Engineer: The target is a helix-turn-helix transcriptional regulator: MPIIVDIDVMLAKRKMPVGVLAEKVGITPANLAVLKNGRAKAVRFTTLEALCEVLECQPGDLLRWESADRSHTATPSAGGPHPAVPSTQPTPLES

The starting nanobody, numbered sequentially, is: QVQLQESGGGLVMTGGSLRLSCAVSGRTSSLVIVAWFRQAPGKEREFVSGMNIAVGSTYSADSVKDRFTISRDKTKNTVYLQMNSLKPEDTAVYYCAARLPGLGPDRRRDSDYLYWGQGTQVTVSS

The predicted pose of the binder on its target:
Amino acid sequence: MPIIVDIDVMLAKRKMPVGVLAEKVGITPANLAVLKNGRAKAVRFTTLEALCEVLECQPGDLLRWESADRSHTATPSAGGPHPAVPSTQPTPLES
Amino acid sequence: QVQLQESGGGLVMTGGSLRLSCAVSGRTSSLVIVAWFRQAPGKEREFVSGMNIAVGSTYSADSVKDRFTISRDKTKNTVYLQMNSLKPEDTAVYYCAARLPGLGPDRRRDSDYLYWGQGTQVTVSS
């Protein structure tokens, strides 16, 4: 299950043409298309920061992860269980 | 590369109104935040009001948020500061400034603004 990229959702919410976003962020329209269509292998944190600032959103508005395996709810006790599900560590995000 | 030119300053009585203009020219397609700062004699430069010109959201210092409104004319690349109910403590040189994206969430920090105008004087008399 790949990382899901919701840049198109934010473009629609802001009524922003994709070309304007590319110019404001400082990346080519081709690179933005690769990213927004879910085909990018990476995004720089500086690019992610610029996207969030231009669109006025959080990284979680742009990127999601879903796993089919996370639908499993039962885990048998068999020697050495996984560490507990990662704690929810709320990070105060300024807006 | 980017030029900012303020205009519209002047002398006004307490309670009066004034509209400042900031004409933005040059390579403007990469600008995201345009803001107004002011500096009174002997004081530190302080944030007044700003706009994310990509989406139109605005934000203002608490001391002016009920009296000052920032707006933009997209066709003229001009940002305005409408100042109503002016007080003597609003007397200052007003600067227009702009910044690129990616410098963090603090849109009020003047050191993050790369481009500055020369300023326009606003004087509010009693």

Analyst: Every structure and outcome here is computed, and no binding has been measured.

Engineer: What does N52E+G102L do? The binder's Asn52 hydrogen-bonds to target Glu56 and the backbone of Glu53 and Val54, while Gly102 bonds to Glu53 through its backbone.

Analyst: It is a predicted loss, with no reliable pose. A glutamate beside Glu56 may be repelled, though the leucine could also contribute.

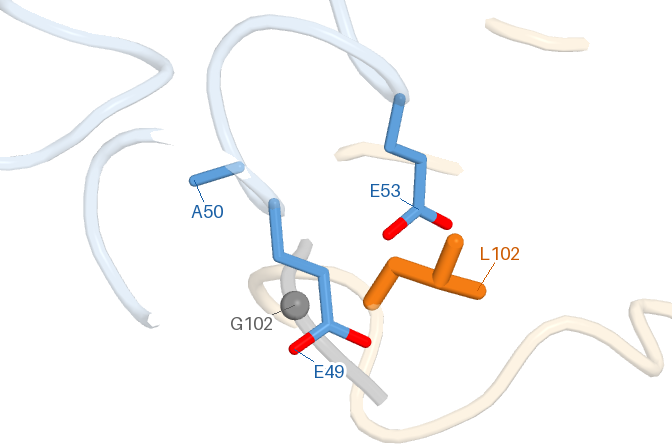
G102L overlaid on the earlier pose near Glu49, Ala50 and Glu53, with the old side chain gray, the new orange and target residues blue. These views use one predicted model apiece and draw its polar contacts as dashes; a bond that most other predictions lack is treated as absent in the text.

Engineer: And G102K+L103V? Leu103, next to Gly102 in CDR3, only grazes the target's Glu49 and Glu53.

Analyst: Predicted binding is about unchanged. Lys102 only brushes Glu53, Val103 makes no lasting contact, and Pro101 gains packing against target Lys24. Glycine's hydrogen bond appears dispensable here.

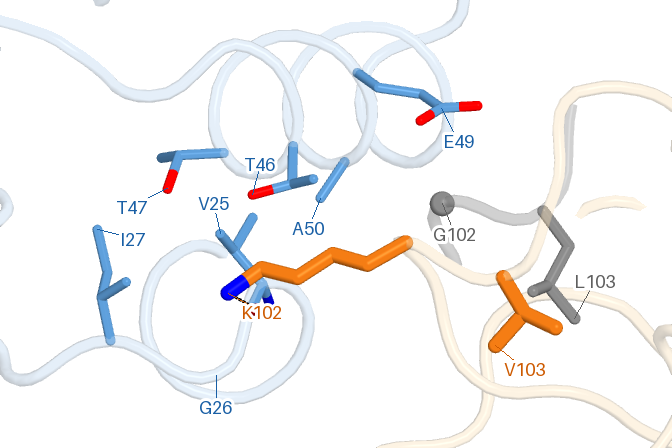
G102K+L103V near target Thr46, Thr47, Glu49 and Ala50.

Engineer: In V55A+P101V, Val55 starts against target Arg14 and Glu56, and Pro101 against Ala50 and Val54. What happens?

Analyst: The pair is expected to hurt, and the pose becomes uncertain. Alanine offers less packing surface, which may matter, but the swaps aren't separated.

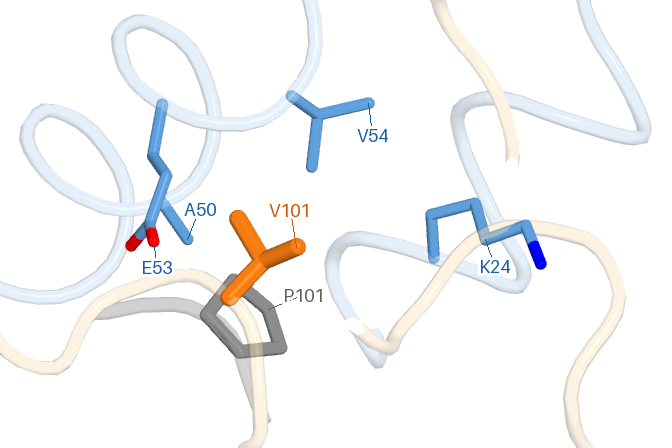
P101V overlaid on the earlier pose near target Ala50, Glu53 and Val54.

Engineer: What about S57K+L103H? Ser57 in CDR2 hydrogen-bonds to target Glu56, and Leu103 has just its glancing contacts.

Analyst: That is computed to be favorable and becomes the working design. Lys57 packs against Glu56, while His103 has no consistent partner. Positive charge plausibly suits this acidic patch, although no salt bridge appears from the lysine.

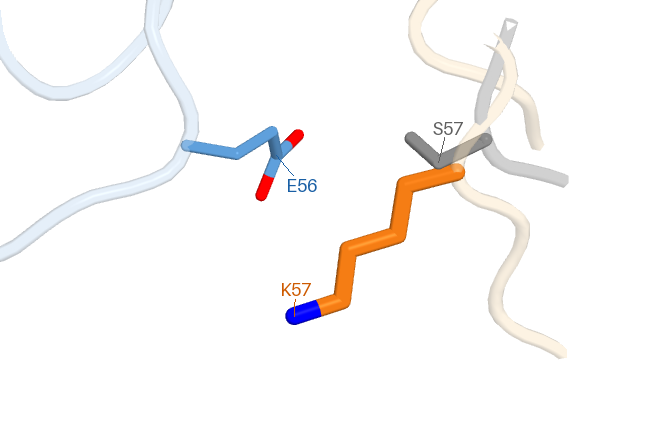
S57K beside target Glu56.

Engineer: How does L31W+I33W fare? In CDR1, Leu31's backbone bonds to target Lys24, and Ile33 skims Glu53 and Glu56.

Analyst: It is expected to be a much weaker binder, and no dependable pose emerges. Two tryptophans may be too bulky for the loop to sit against the target.

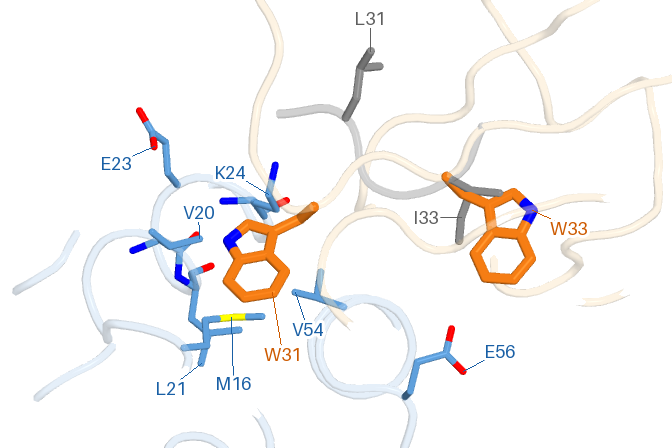
L31W+I33W overlaid on the earlier pose near target Lys24, Val54 and Glu56.

Engineer: Then K57Y+R99Y? Lys57 rests on target Glu56, and Arg99 in CDR3 forms a salt bridge with Glu53.

Analyst: The predicted loss is large, leaving the placement unresolved. Both swaps remove positive charge facing glutamates, and tyrosine cannot replace the salt bridge, which is the likely cost.

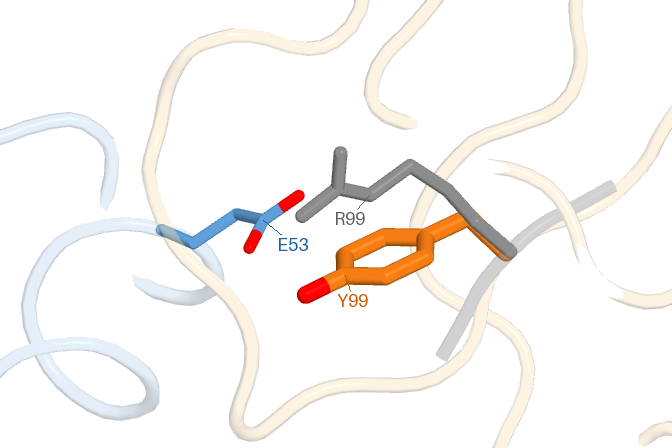
R99Y overlaid on the earlier pose beside target Glu53.

Engineer: R99Q+G104D changes that bridging arginine along with Gly104, which lightly touches target Glu49. What follows?

Analyst: This is computed to be strongly unfavorable, without a trustworthy pose. Glutamine is polar but uncharged, and aspartate brings negative charge toward Glu49. Either could weaken the attraction.

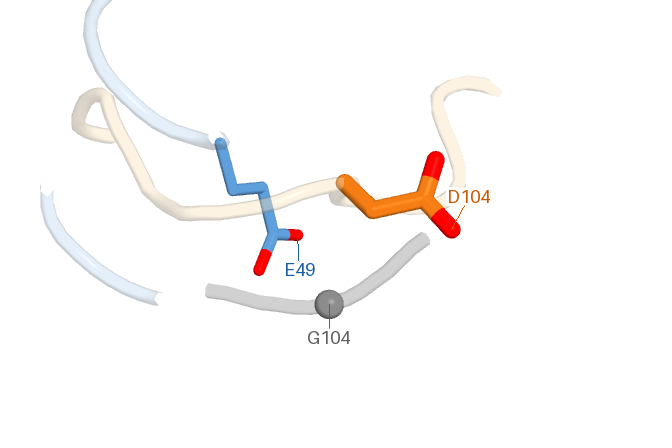
G104D overlaid on the earlier pose beside target Glu49.

Engineer: And N52Y+G102N, replacing the asparagine that bonds to target Glu53, Val54 and Glu56, and the glycine that bonds to Glu53?

Analyst: It is a far poorer predicted binder, with no settled pose. Tyrosine probably cannot reproduce the compact amide's hydrogen bonds, though the change at 102 may share the blame.

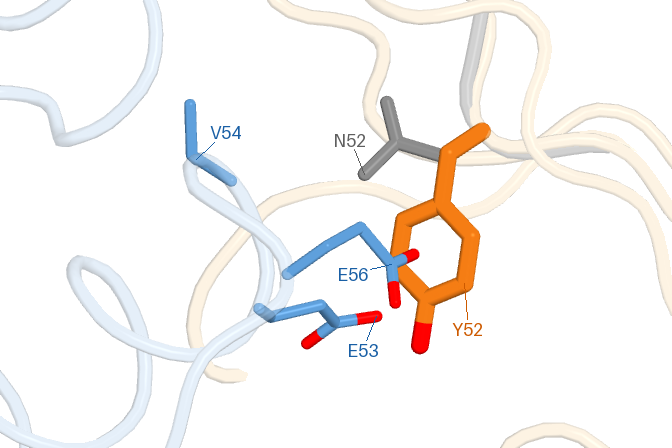
N52Y overlaid on the earlier pose near target Glu53, Val54 and Glu56.

Engineer: What comes of V55F+L100E? Val55 packs against target Arg14 and Glu56, and Leu100 hardly reaches Glu53.

Analyst: It is a predicted gain, and both swaps join the working design. Phe55 keeps valine's partners and adds target Met16, which the binder's Ala54 now touches too. Glu100 stays marginal. Thr28 and His103 gain backbone bonds to target Lys24 and Glu53, respectively. Val32 loses Lys24, Lys57 loses Glu56, and Asn52 loses its bond to Glu53. The ring covering the nonpolar methionine is a plausible, unisolated cause.

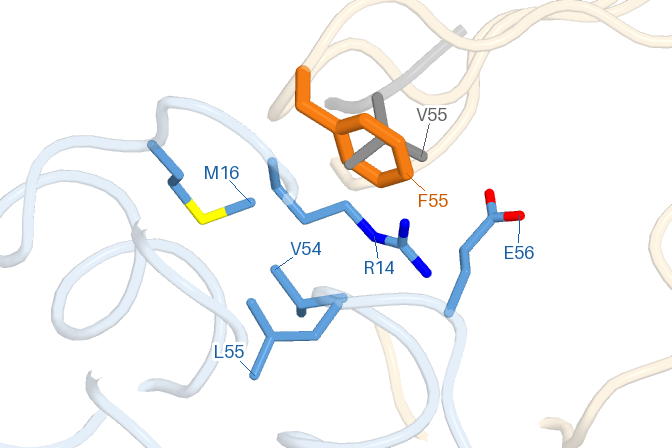
V55F among target Arg14, Met16 and Glu56.

Engineer: How about F55H+G102V, changing that ring on target Arg14, Met16 and Glu56, plus the glycine bonded to Glu53?

Analyst: Expect it to hurt badly, as the prediction finds no convincing pose. Histidine is smaller and more polar, perhaps a worse match for Met16, and branched valine may strain CDR3.

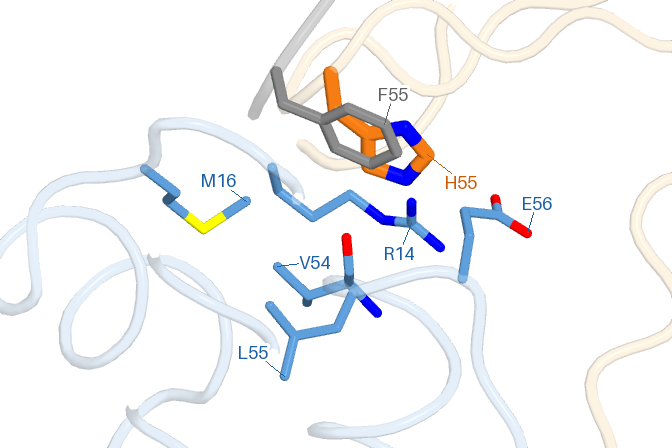
F55H among target Arg14, Met16 and Glu56.

Engineer: What of P101V+D112A? Pro101 now packs only on target Ala50, and Asp112 has no stable target contact.

Analyst: This variant is expected to be a stronger binder and becomes the working design. Val101 packs on both Ala50 and Glu53, while Ala112 makes no steady contact. The binder's Ala54 gains target Lys24, and Thr28 loses its bond there. Extra packing or reduced negative charge could explain it. P101V accompanied a predicted loss earlier, so its partner swap or background seems to matter.

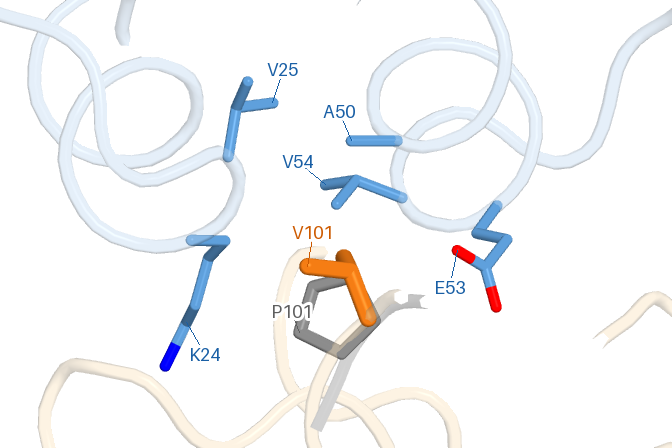
P101V near target Ala50, Glu53 and Val54.

Engineer: And L31I+Y59F? Leu31 has its backbone bond to target Lys24, and Tyr59 in CDR2 now packs on and hydrogen-bonds to Glu56.

Analyst: The computed effect is roughly neutral, so the working design stays. Ile31 keeps the backbone bond, and Val32 regains Lys24. Phe59, lacking the hydroxyl, loses Glu56, and the binder's Arg107 stops packing there. Those contacts seem expendable or compensated.

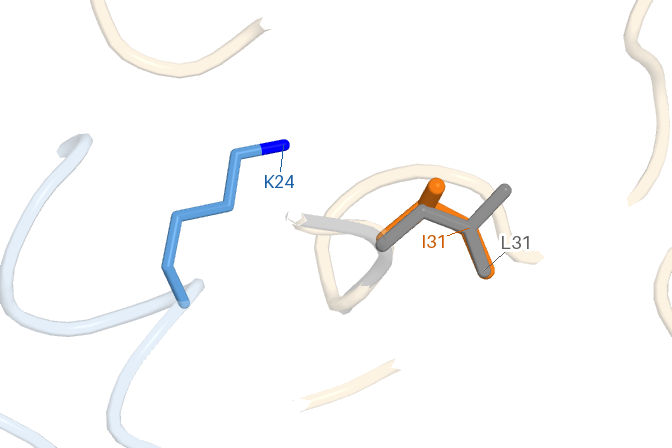
L31I beside target Lys24.

Engineer: What happens with S30D+R99D? Ser30 grazes target Glu23 and Lys24, and Arg99 pairs with Glu53.

Analyst: A large predicted loss results, with no credible pose. Reversing the charge at 99 probably turns attraction into repulsion, and Asp30 may also be repelled by Glu23.

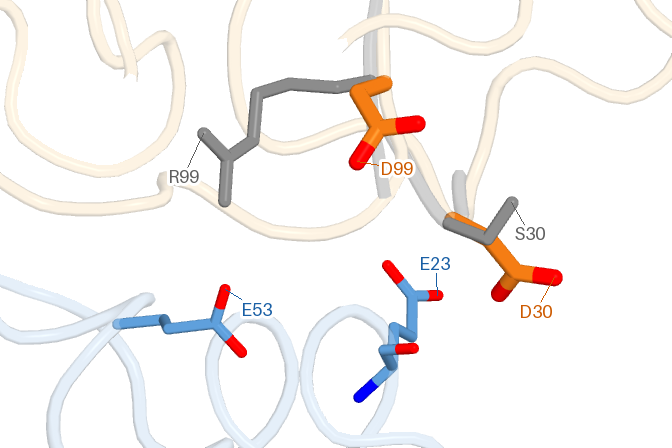
S30D+R99D overlaid on the earlier pose near target Glu23 and Glu53.

Engineer: How does V101A+G102E compare? Val101 lies against target Ala50 and Glu53, and Gly102's backbone bonds to Glu53.

Analyst: It is computed to be highly unfavorable, and its binding mode is unclear. Alanine trims the packing, while glutamate adds an acid near Glu53. Lysine was tolerated at 102, so charge may be involved.

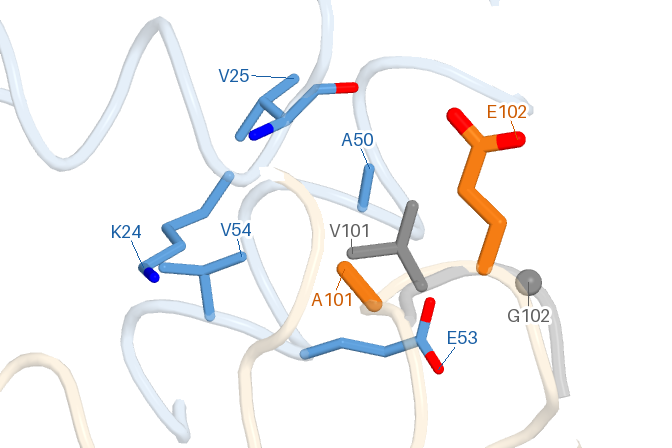
V101A+G102E overlaid on the earlier pose near target Ala50, Glu53 and Val54.

Engineer: And S30G+F55Y? Ser30 is only in light contact with target Glu23 and Lys24, while Phe55 covers Arg14, Met16 and Glu56.

Analyst: That makes a poorer predicted binder. Gly30 still skims the same residues, and Tyr55 keeps the packing while adding hydrogen bonds to Arg14 and Glu56. However, the binder's Ala54 loses Lys24 and Val101 loses Glu53. The new bonds may not repay that shift, or glycine may loosen CDR1.

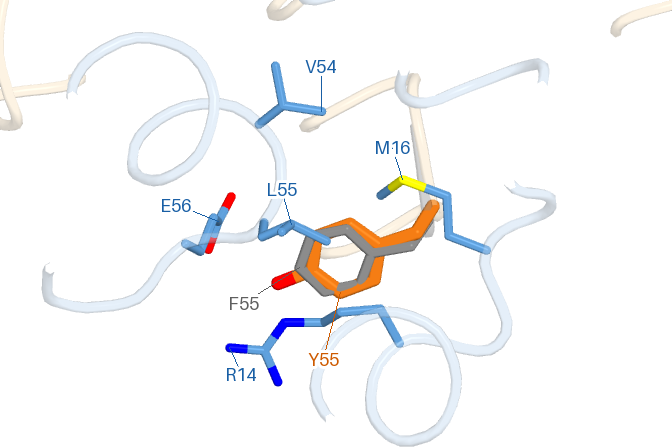
F55Y among target Arg14, Met16 and Glu56.

Engineer: What does F55A+Y59G do, removing the ring on target Arg14, Met16 and Glu56 and the tyrosine bonded to Glu56?

Analyst: It is expected to hurt. Ala55 retains Arg14 and Glu56, but neither it nor Ala54 reaches Met16. Gly59 has no steady contact, and Arg107 loses its packing on Glu56. Val32, Asn52 and Lys57 recover their earlier contacts, apparently too little to offset uncovering Met16 and removing the ring at 59.

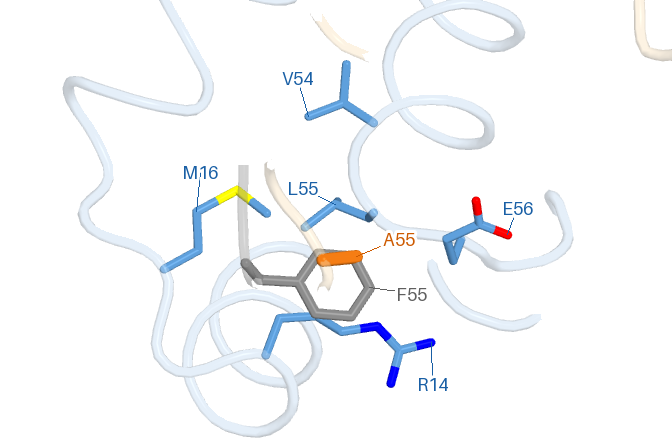
F55A among target Arg14, Met16 and Glu56.

Engineer: Which design comes out best overall?

Analyst: The working design carrying V55F+S57K+L100E+P101V+L103H+D112A. It is a much better predicted binder than the start, with a confidently modelled interface: QVQLQESGGGLVMTGGSLRLSCAVSGRTSSLVIVAWFRQAPGKEREFVSGMNIAFGKTYSADSVKDRFTISRDKTKNTVYLQMNSLKPEDTAVYYCAAREVGHGPDRRRDSAYLYWGQGTQVTVSS

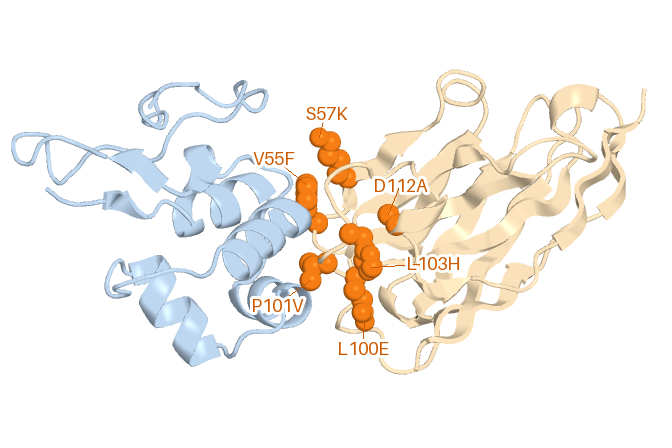
The whole final complex, with the target pale blue, the binder pale orange and side chains that differ from the start as orange spheres.

Engineer: So what does this target want from a binder?

Analyst: The predictions favor positive and polar groups facing its glutamates: Arg99 paired with target Glu53, Arg107 with Glu56, and compact Asn52 bonding to Glu56 and the Val54 backbone. Around these they favor nonpolar packing, with Phe55 over target Arg14 and Met16, Ala54 against Met16 and Lys24, Val101 on Ala50 and Glu53, and Val32 on Val54. Backbone bonds run from binder positions 29 and 31 to Lys24, and from 102 and 103 to Glu53. Positions 31 and 59 accept conservative swaps.

They disfavor replacing Arg99 or Asn52, shrinking position 55 or making it more polar, putting tryptophans at 31 and 33, and adding acids that face the target's glutamates, although marginal Glu100 is tolerated. Every variant pairs two swaps, so each single-position preference remains an inference.